Target, a DUF1508 domain-containing protein from Kordia sp. SMS9: MDEFRFRLLDTSGTVILSSSKHYVSEALAFAALQNAVHHYLHTTNGIDIKESSNGKWYFNVVDGQHNIVARRIEYFETQVLCQAEIDRVRTILETN

Starting minibinder: MSRAEELFEILKEEIREVFKGKSEGYGFILDPDIFHAFELAAKIENKEEALELIREELEKIKKQ

Backbone model:
Amino acid sequence: MDEFRFRLLDTSGTVILSSSKHYVSEALAFAALQNAVHHYLHTTNGIDIKESSNGKWYFNVVDGQHNIVARRIEYFETQVLCQAEIDRVRTILETN
Amino acid sequence: MSRAEELFEILKEEIREVFKGKSEGYGFILDPDIFHAFELAAKIENKEEALELIREELEKIKKQ
């Protein structure tokens, strides 16, 4: 039974990234978060910006086969606002 | 299991305690400071030093 998820909160309590699926263990969910951040978040092709049927904008973090590895569960009114949030999340999770 | 996964397995109950007021359902919550602590700790050869680095960040969150 796959029941475990991850959520990453910024200091204001906003969920900035969450798991796309449930995992059989917390360790696997943690590994999924690391994979999303390490391998895809900071890459040109690792962000999939999409427009919903309601005309709002959102993004997913995707792998090289276009599987969703992390998601932002929030809709933005414009593509510009969505891109601004992507930039903010990348800055918050910048690796040194 | 990666180094960071190993450290997470050791600390997962401590992490859950720090964030328990913010947790809903099954799963875990982190913030970027703890996530970055795992990134740095994974590069530390000595396991006890690595764990202490993460625990110091958890303590900061407990104090707000």

All structures and outcomes here are computed predictions, and none has been measured experimentally.

## Trial 1: F28V

Problem: Binder F28 pairs its backbone with target R5 and R7, while its ring lies against target F6, E26, A29 and F30. How does F28V stack up against the starting design?

Solution: Ahead of it in predicted binding, so it becomes the current lead. Valine keeps the backbone pairing and still touches target F6 and E26, and binder L30 now reaches target L33. A compact, strand-favoring hydrophobic residue may fit here more easily than a ring.

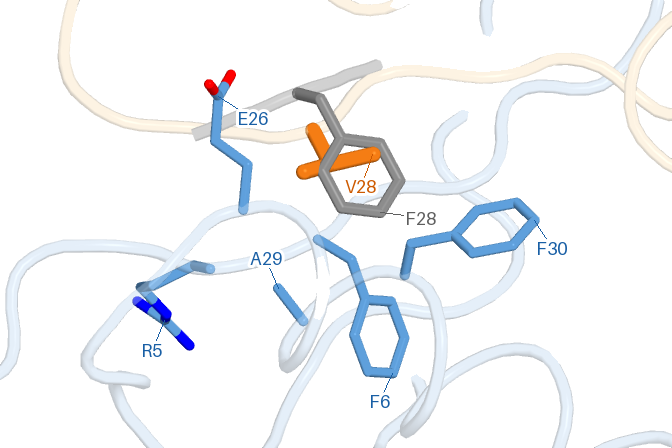
F28V beside target F6, E26, A29 and F30, with the old side chain gray, the new one orange and target residues blue. Throughout, dashed lines are the polar contacts of just the one model drawn; a bond that most other predictions lack is treated as absent in the text.

## Trial 2: F8L and L30Q

Problem: F8, in the binder's first helix, rests on target E26, A27 and F30. L30, in its strand, pairs with target R7 and L9 and touches target F30 and L33. Would F8L with L30Q be a step backward?

Solution: Yes, predicted binding worsens sharply. No reliable bound structure emerges. Polar glutamine may be ill suited to this hydrophobic patch, though either mutation could contribute.

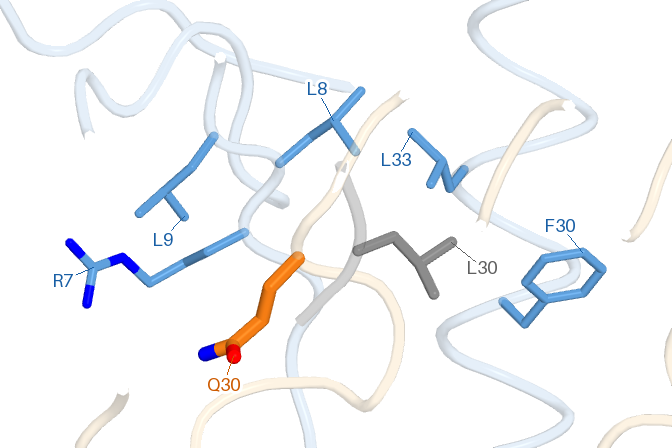
L30Q with target R7, L8, L9, F30 and L33.

## Trial 3: V28L and F38M

Problem: Binder V28 touches target F6 and E26, and F38, in the binder's second helix, leans on target F30. Is V28L with F38M likely to gain or lose affinity?

Solution: It is predicted to lose affinity. Both new residues touch target F30, as binder F35 now does, while binder F8 loses it and binder L30 leaves target L33. The reshuffled packing may fit less well, but neither mutation can be singled out.

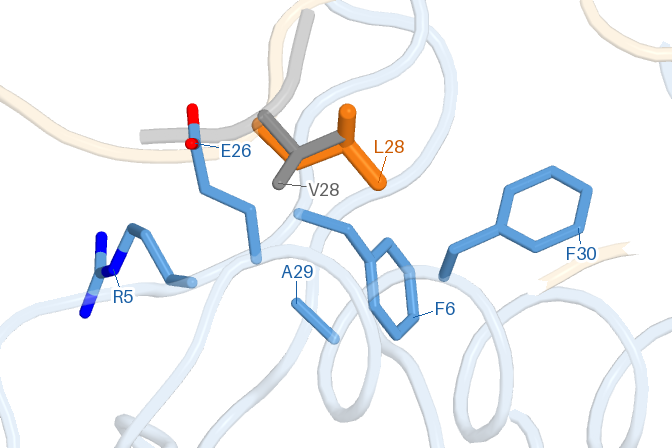
V28L with target F6, E26, A29 and F30.

## Trial 4: K22F and F35Q

Problem: Binder loop residue K22 touches target L9, and F35, in the binder's second helix, nestles among target L33, Q34, V37 and L93. A quick check on K22F with F35Q: gain, loss, or wash?

Solution: A large predicted loss. The binder can no longer be placed on the target with confidence. Removing an aromatic ring from a mostly hydrophobic site is a plausible cause, although K22F may share the blame.

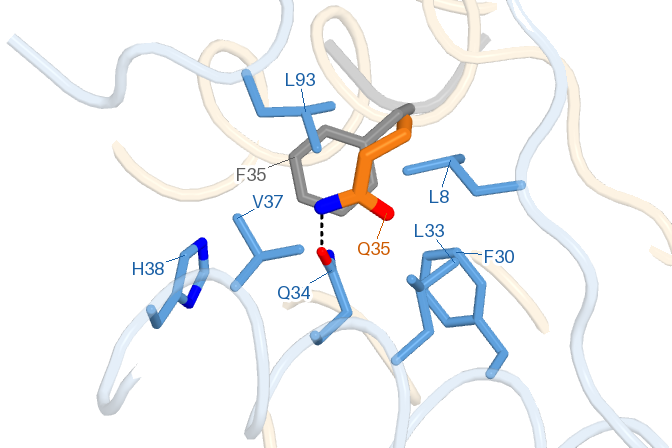
F35Q with target L33, Q34, V37 and L93.

## Trial 5: L30Y

Problem: L30Y puts an aromatic ring on the binder's strand, where leucine meets target F30 and L33. How does its affinity compare with that of the current lead?

Solution: It is predicted to fall short. Tyrosine keeps those contacts and adds target L8, but binder F35 loses target L33 and Q34. The larger side chain may crowd its neighbor out of position.

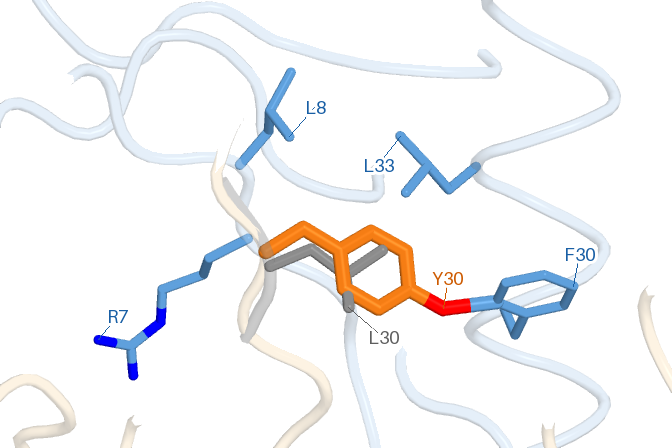
L30Y with target L8, F30 and L33.

## Trial 6: F8L and D31H

Problem: Binder F8 covers target E26, A27 and F30, while D31, at the end of the binder's strand, only grazes target L8 and L9. How does F8L with D31H stack up against the current lead?

Solution: Behind it in modelled binding. The leucine loses target A27, and the histidine merely brushes target L8 through T11. Binder E9 also comes close to target E26, so repulsion between negative charges may add to the cost of reduced packing.

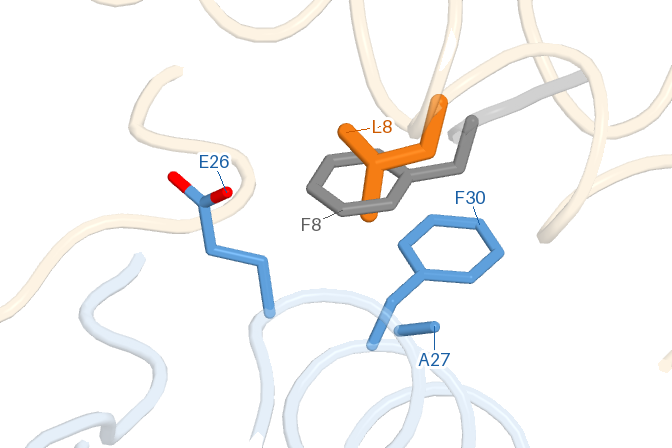
F8L with target E26, A27 and F30.

## Trial 7: E9N and L30H

Problem: E9, in the binder's first helix, touches target A27, and binder L30 sits against target F30 and L33. Would E9N with L30H set the binder back?

Solution: Yes, computed binding is far worse. The bound arrangement is too uncertain to read contacts from. As with L30Q, a more polar residue may disrupt hydrophobic packing, but both came with a second mutation.

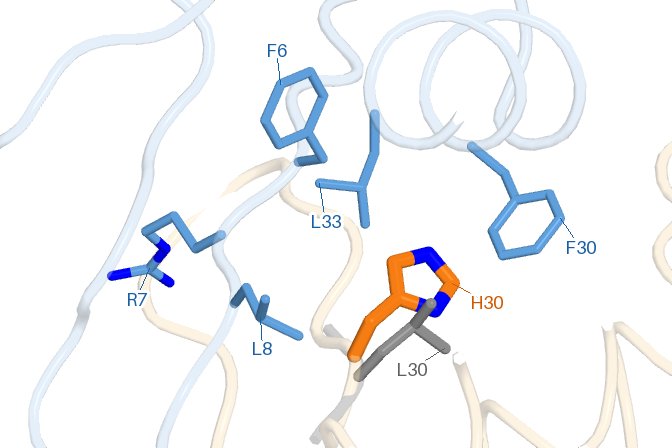
L30H with target F6, L8, F30 and L33.

## Trial 8: F8Y and P32V

Problem: Binder F8 contacts target E26, A27 and F30. P32, at the start of the binder's second helix, contacts target D10 and I92. Should F8Y with P32V gain or lose affinity?

Solution: A large gain is predicted, and both mutations join F28V in the current lead. Tyrosine hydrogen-bonds to target E26 while staying on target F30. Valine adds packing against target L8 and a backbone hydrogen bond with target L9. Unlike proline, it has a backbone NH to donate, which probably extends the strand pairing. Either mutation, or both, could drive the gain.

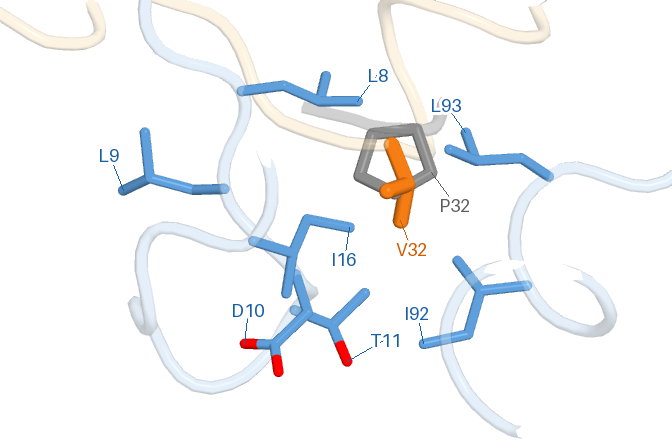
P32V with target L8, L9, D10 and I92.

## Trial 9: V28I and D31H

Problem: Binder V28 now touches target F6, E26, A29 and F30, and binder D31 rests on target L9. Is V28I with D31H a gain, a loss, or a wash?

Solution: A heavy predicted loss. Isoleucine keeps the same partners as valine, while histidine trades target L9 for T11. That points tentatively to the loss of aspartate, though the extra bulk of isoleucine could also matter.

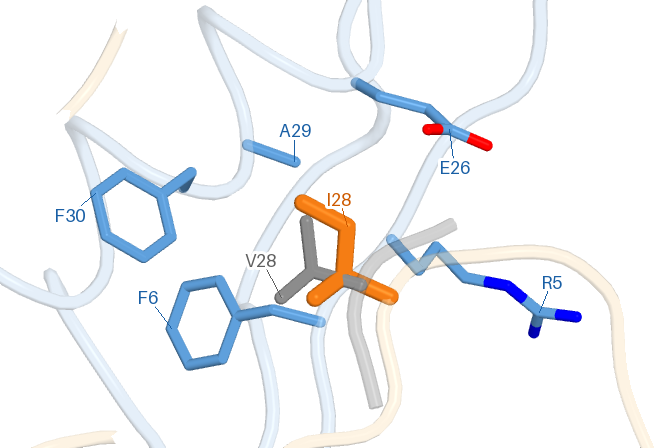
V28I with target F6, E26, A29 and F30.

## Trial 10: D31E and H36M

Problem: Binder D31 touches target L9. H36, in the binder's second helix, hydrogen-bonds to the backbone of target I92 and lies against target L93. How does D31E with H36M compare with the current lead?

Solution: Its predicted affinity falls far short. Glutamate contacts target T11 instead of L9, and methionine touches target L93 and T95 but gives up the hydrogen bond. Either loss may be costly, even with the negative charge preserved.

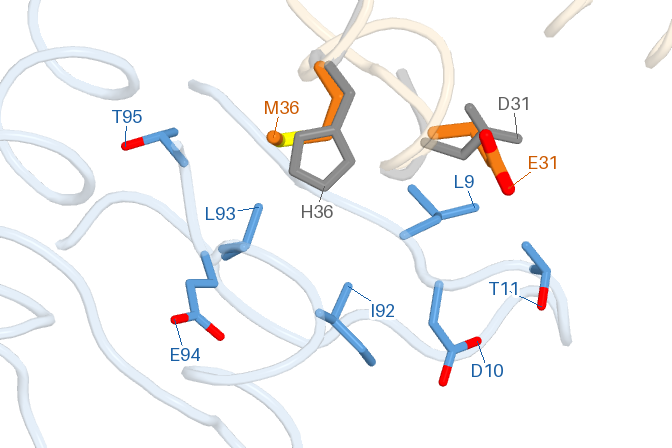
H36M and D31E with target L9, T11, I92, L93 and T95.

## Trial 11: Y8R

Problem: Binder Y8 hydrogen-bonds to target E26 and lays its ring against target E26 and F30. How does Y8R measure up to the current lead?

Solution: Far behind it in predicted binding. Arginine forms a salt bridge with target E26 and still touches target F30, while binder F35 loses a contact with target L8. The charge pair apparently cannot make up for the packing of a rigid aromatic ring.

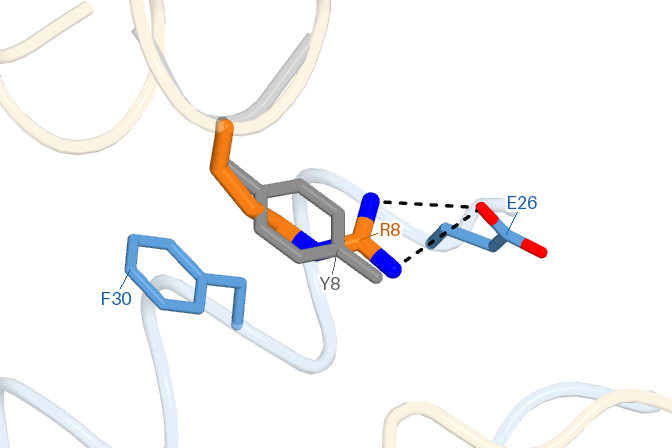
Y8R with target E26 and F30.

## Trial 12: E39L

Problem: E39, in the binder's second helix, touches and hydrogen-bonds to target H38. Would E39L be a step backward?

Solution: No, the prediction is more like standing still, and the current lead stays. Leucine leaves target H38 for T95, while binder L30, V32 and F35 pick up target L8, L93 and H38, respectively. The added packing may offset the missing hydrogen bond.

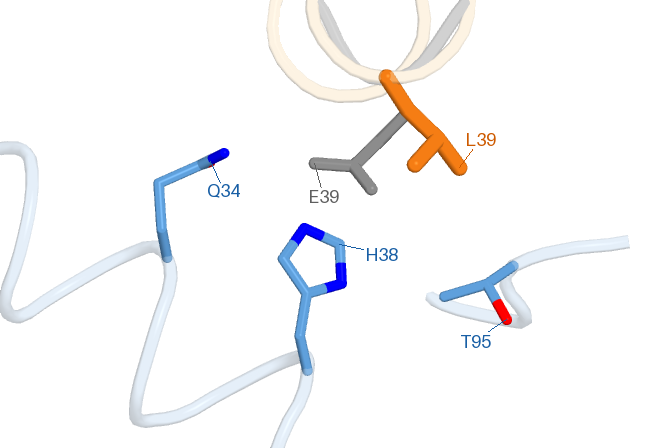
E39L with target Q34, H38 and T95.

## Trial 13: D31Y

Problem: D31Y replaces the binder's small acidic residue next to target L9 with a large aromatic one. Is affinity likely to rise or fall?

Solution: It is expected to fall steeply. Tyrosine still touches target L9, and binder V32 loses target D10, which hardly explains so large a drop. Aspartate often caps the start of a helix, so it may be holding the binder's strand-to-helix junction in shape.

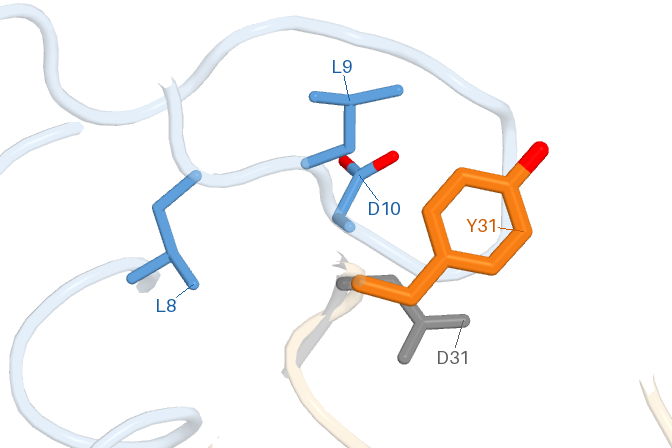
D31Y with target L8, L9 and D10.

## Trial 14: F38L and E39Q

Problem: Binder F38 leans on target F30, and binder E39 hydrogen-bonds to target H38. A quick check on F38L with E39Q: gain, loss, or wash?

Solution: A predicted gain, and both are carried into the current lead. Leucine stays on target F30, although binder A4 and L30 lose it. Glutamine hydrogen-bonds to target Q34 as well as H38. Its amide can both donate and accept, which may suit these polar partners, but its effect cannot be separated from that of F38L.

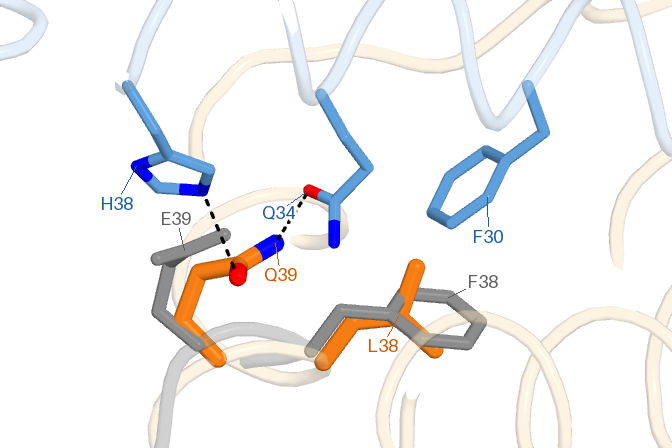
E39Q and F38L with target F30, Q34 and H38.

## Trial 15: F35L and L38Y

Problem: Binder F35 now spans target L8, L33, Q34, V37, H38 and L93, and binder L38 touches target F30. How does F35L with L38Y compare with the current lead?

Solution: It falls far short in computed affinity. The new leucine reaches only target L8, while the tyrosine remains on target F30. An underfilled site at binder position 35 seems the likelier cause, though L38Y may contribute.

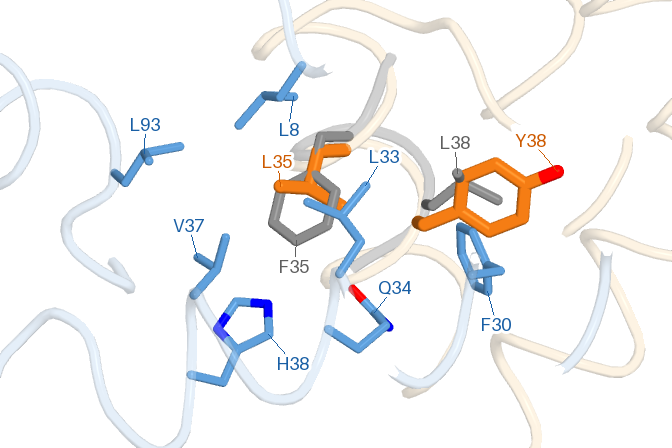
F35L and L38Y with target L8, F30, L33, V37 and L93.

## Trial 16: V28S and F35M

Problem: Binder V28 meets target F6, A29 and F30, and binder F35 fills the site around target L8, L33, V37 and L93. Where does V28S with F35M stand against the current lead?

Solution: Far behind it in modelled binding. Serine keeps the backbone pairing but otherwise touches only target F6, and methionine retains just target L8 and V37. Thinner hydrophobic packing at either position could explain the result.

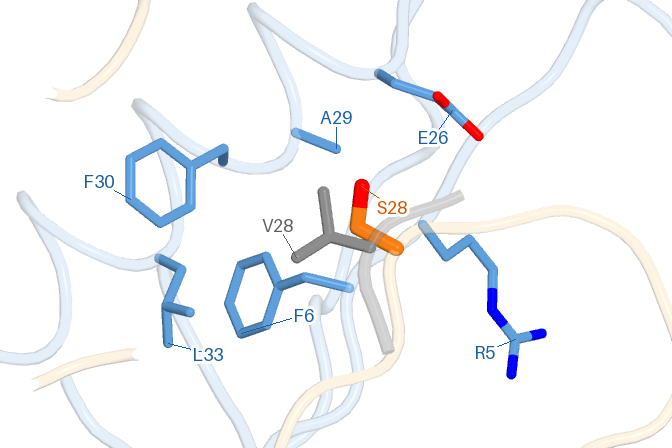
V28S with target R5, F6, A29 and F30.

## Trial 17: D31L

Problem: Binder D31 lies against target L9, and D31L substitutes a nonpolar side chain of similar shape. Would that be a step backward?

Solution: Yes, predicted binding worsens greatly. Leucine only skims target L8, L9 and D10, and binder E9, K12 and F35 lose target A27, E26 and Q34, respectively. Such scattered changes again suggest that aspartate helps position the rest of the binder.

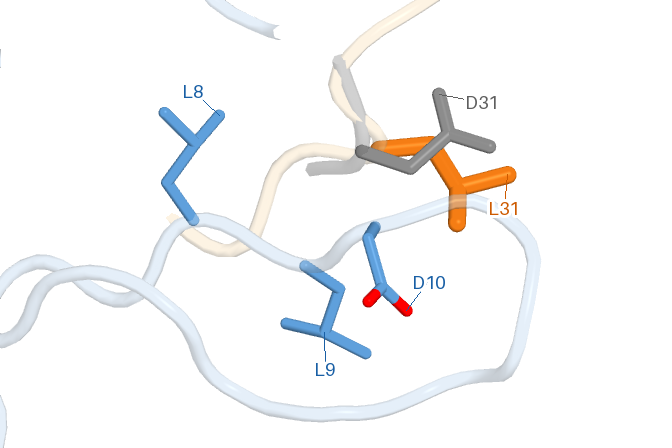
D31L with target L8, L9 and D10.

## What the target wants

The best design carries F8Y, F28V, P32V, F38L and E39Q, and is predicted to bind far better than the start, with a confidently modelled interface.

Final sequence: MSRAEELYEILKEEIREVFKGKSEGYGVILDVDIFHALQLAAKIENKEEALELIREELEKIKKQ

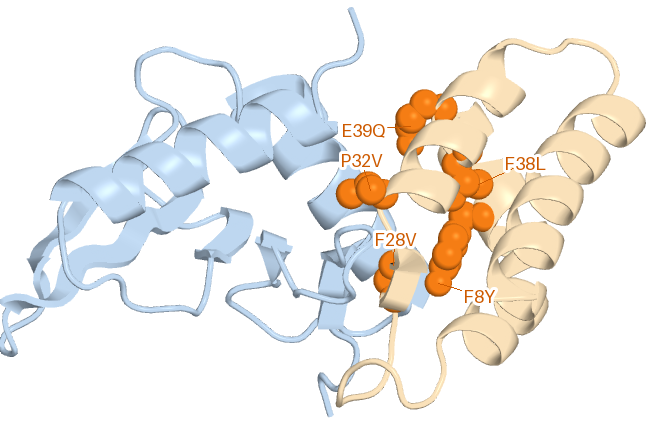
The final complex, with the target pale blue, the binder pale orange and the side chains that differ from the start as orange spheres.

The predictions favor a binder whose backbone pairs with the target strand at R5, R7 and L9. Along that stretch of the binder, they prefer moderately sized hydrophobic residues: valine at 28, leucine at 30 and valine at 32, whose backbone can extend the pairing. Aspartate is favored at binder position 31 despite its sparse contacts, since every variant that replaces it fares worse.

On the binder's helices, the predictions favor tyrosine at 8, against target E26 and F30, and phenylalanine at 35, among target L8, L33, V37 and L93. The best design also covers target F30 with leucine at 38, and offers hydrogen bonds from histidine at 36 to the target I92 backbone and from glutamine at 39 to target Q34 and H38. Position 39 tolerates leucine too.

Single mutations argue against arginine at binder position 8, aromatic rings at 28 or 30, and tyrosine or leucine at 31. Paired mutations suggest, less firmly, avoiding polar residues at 28 or 30 and any loss of the ring at 35.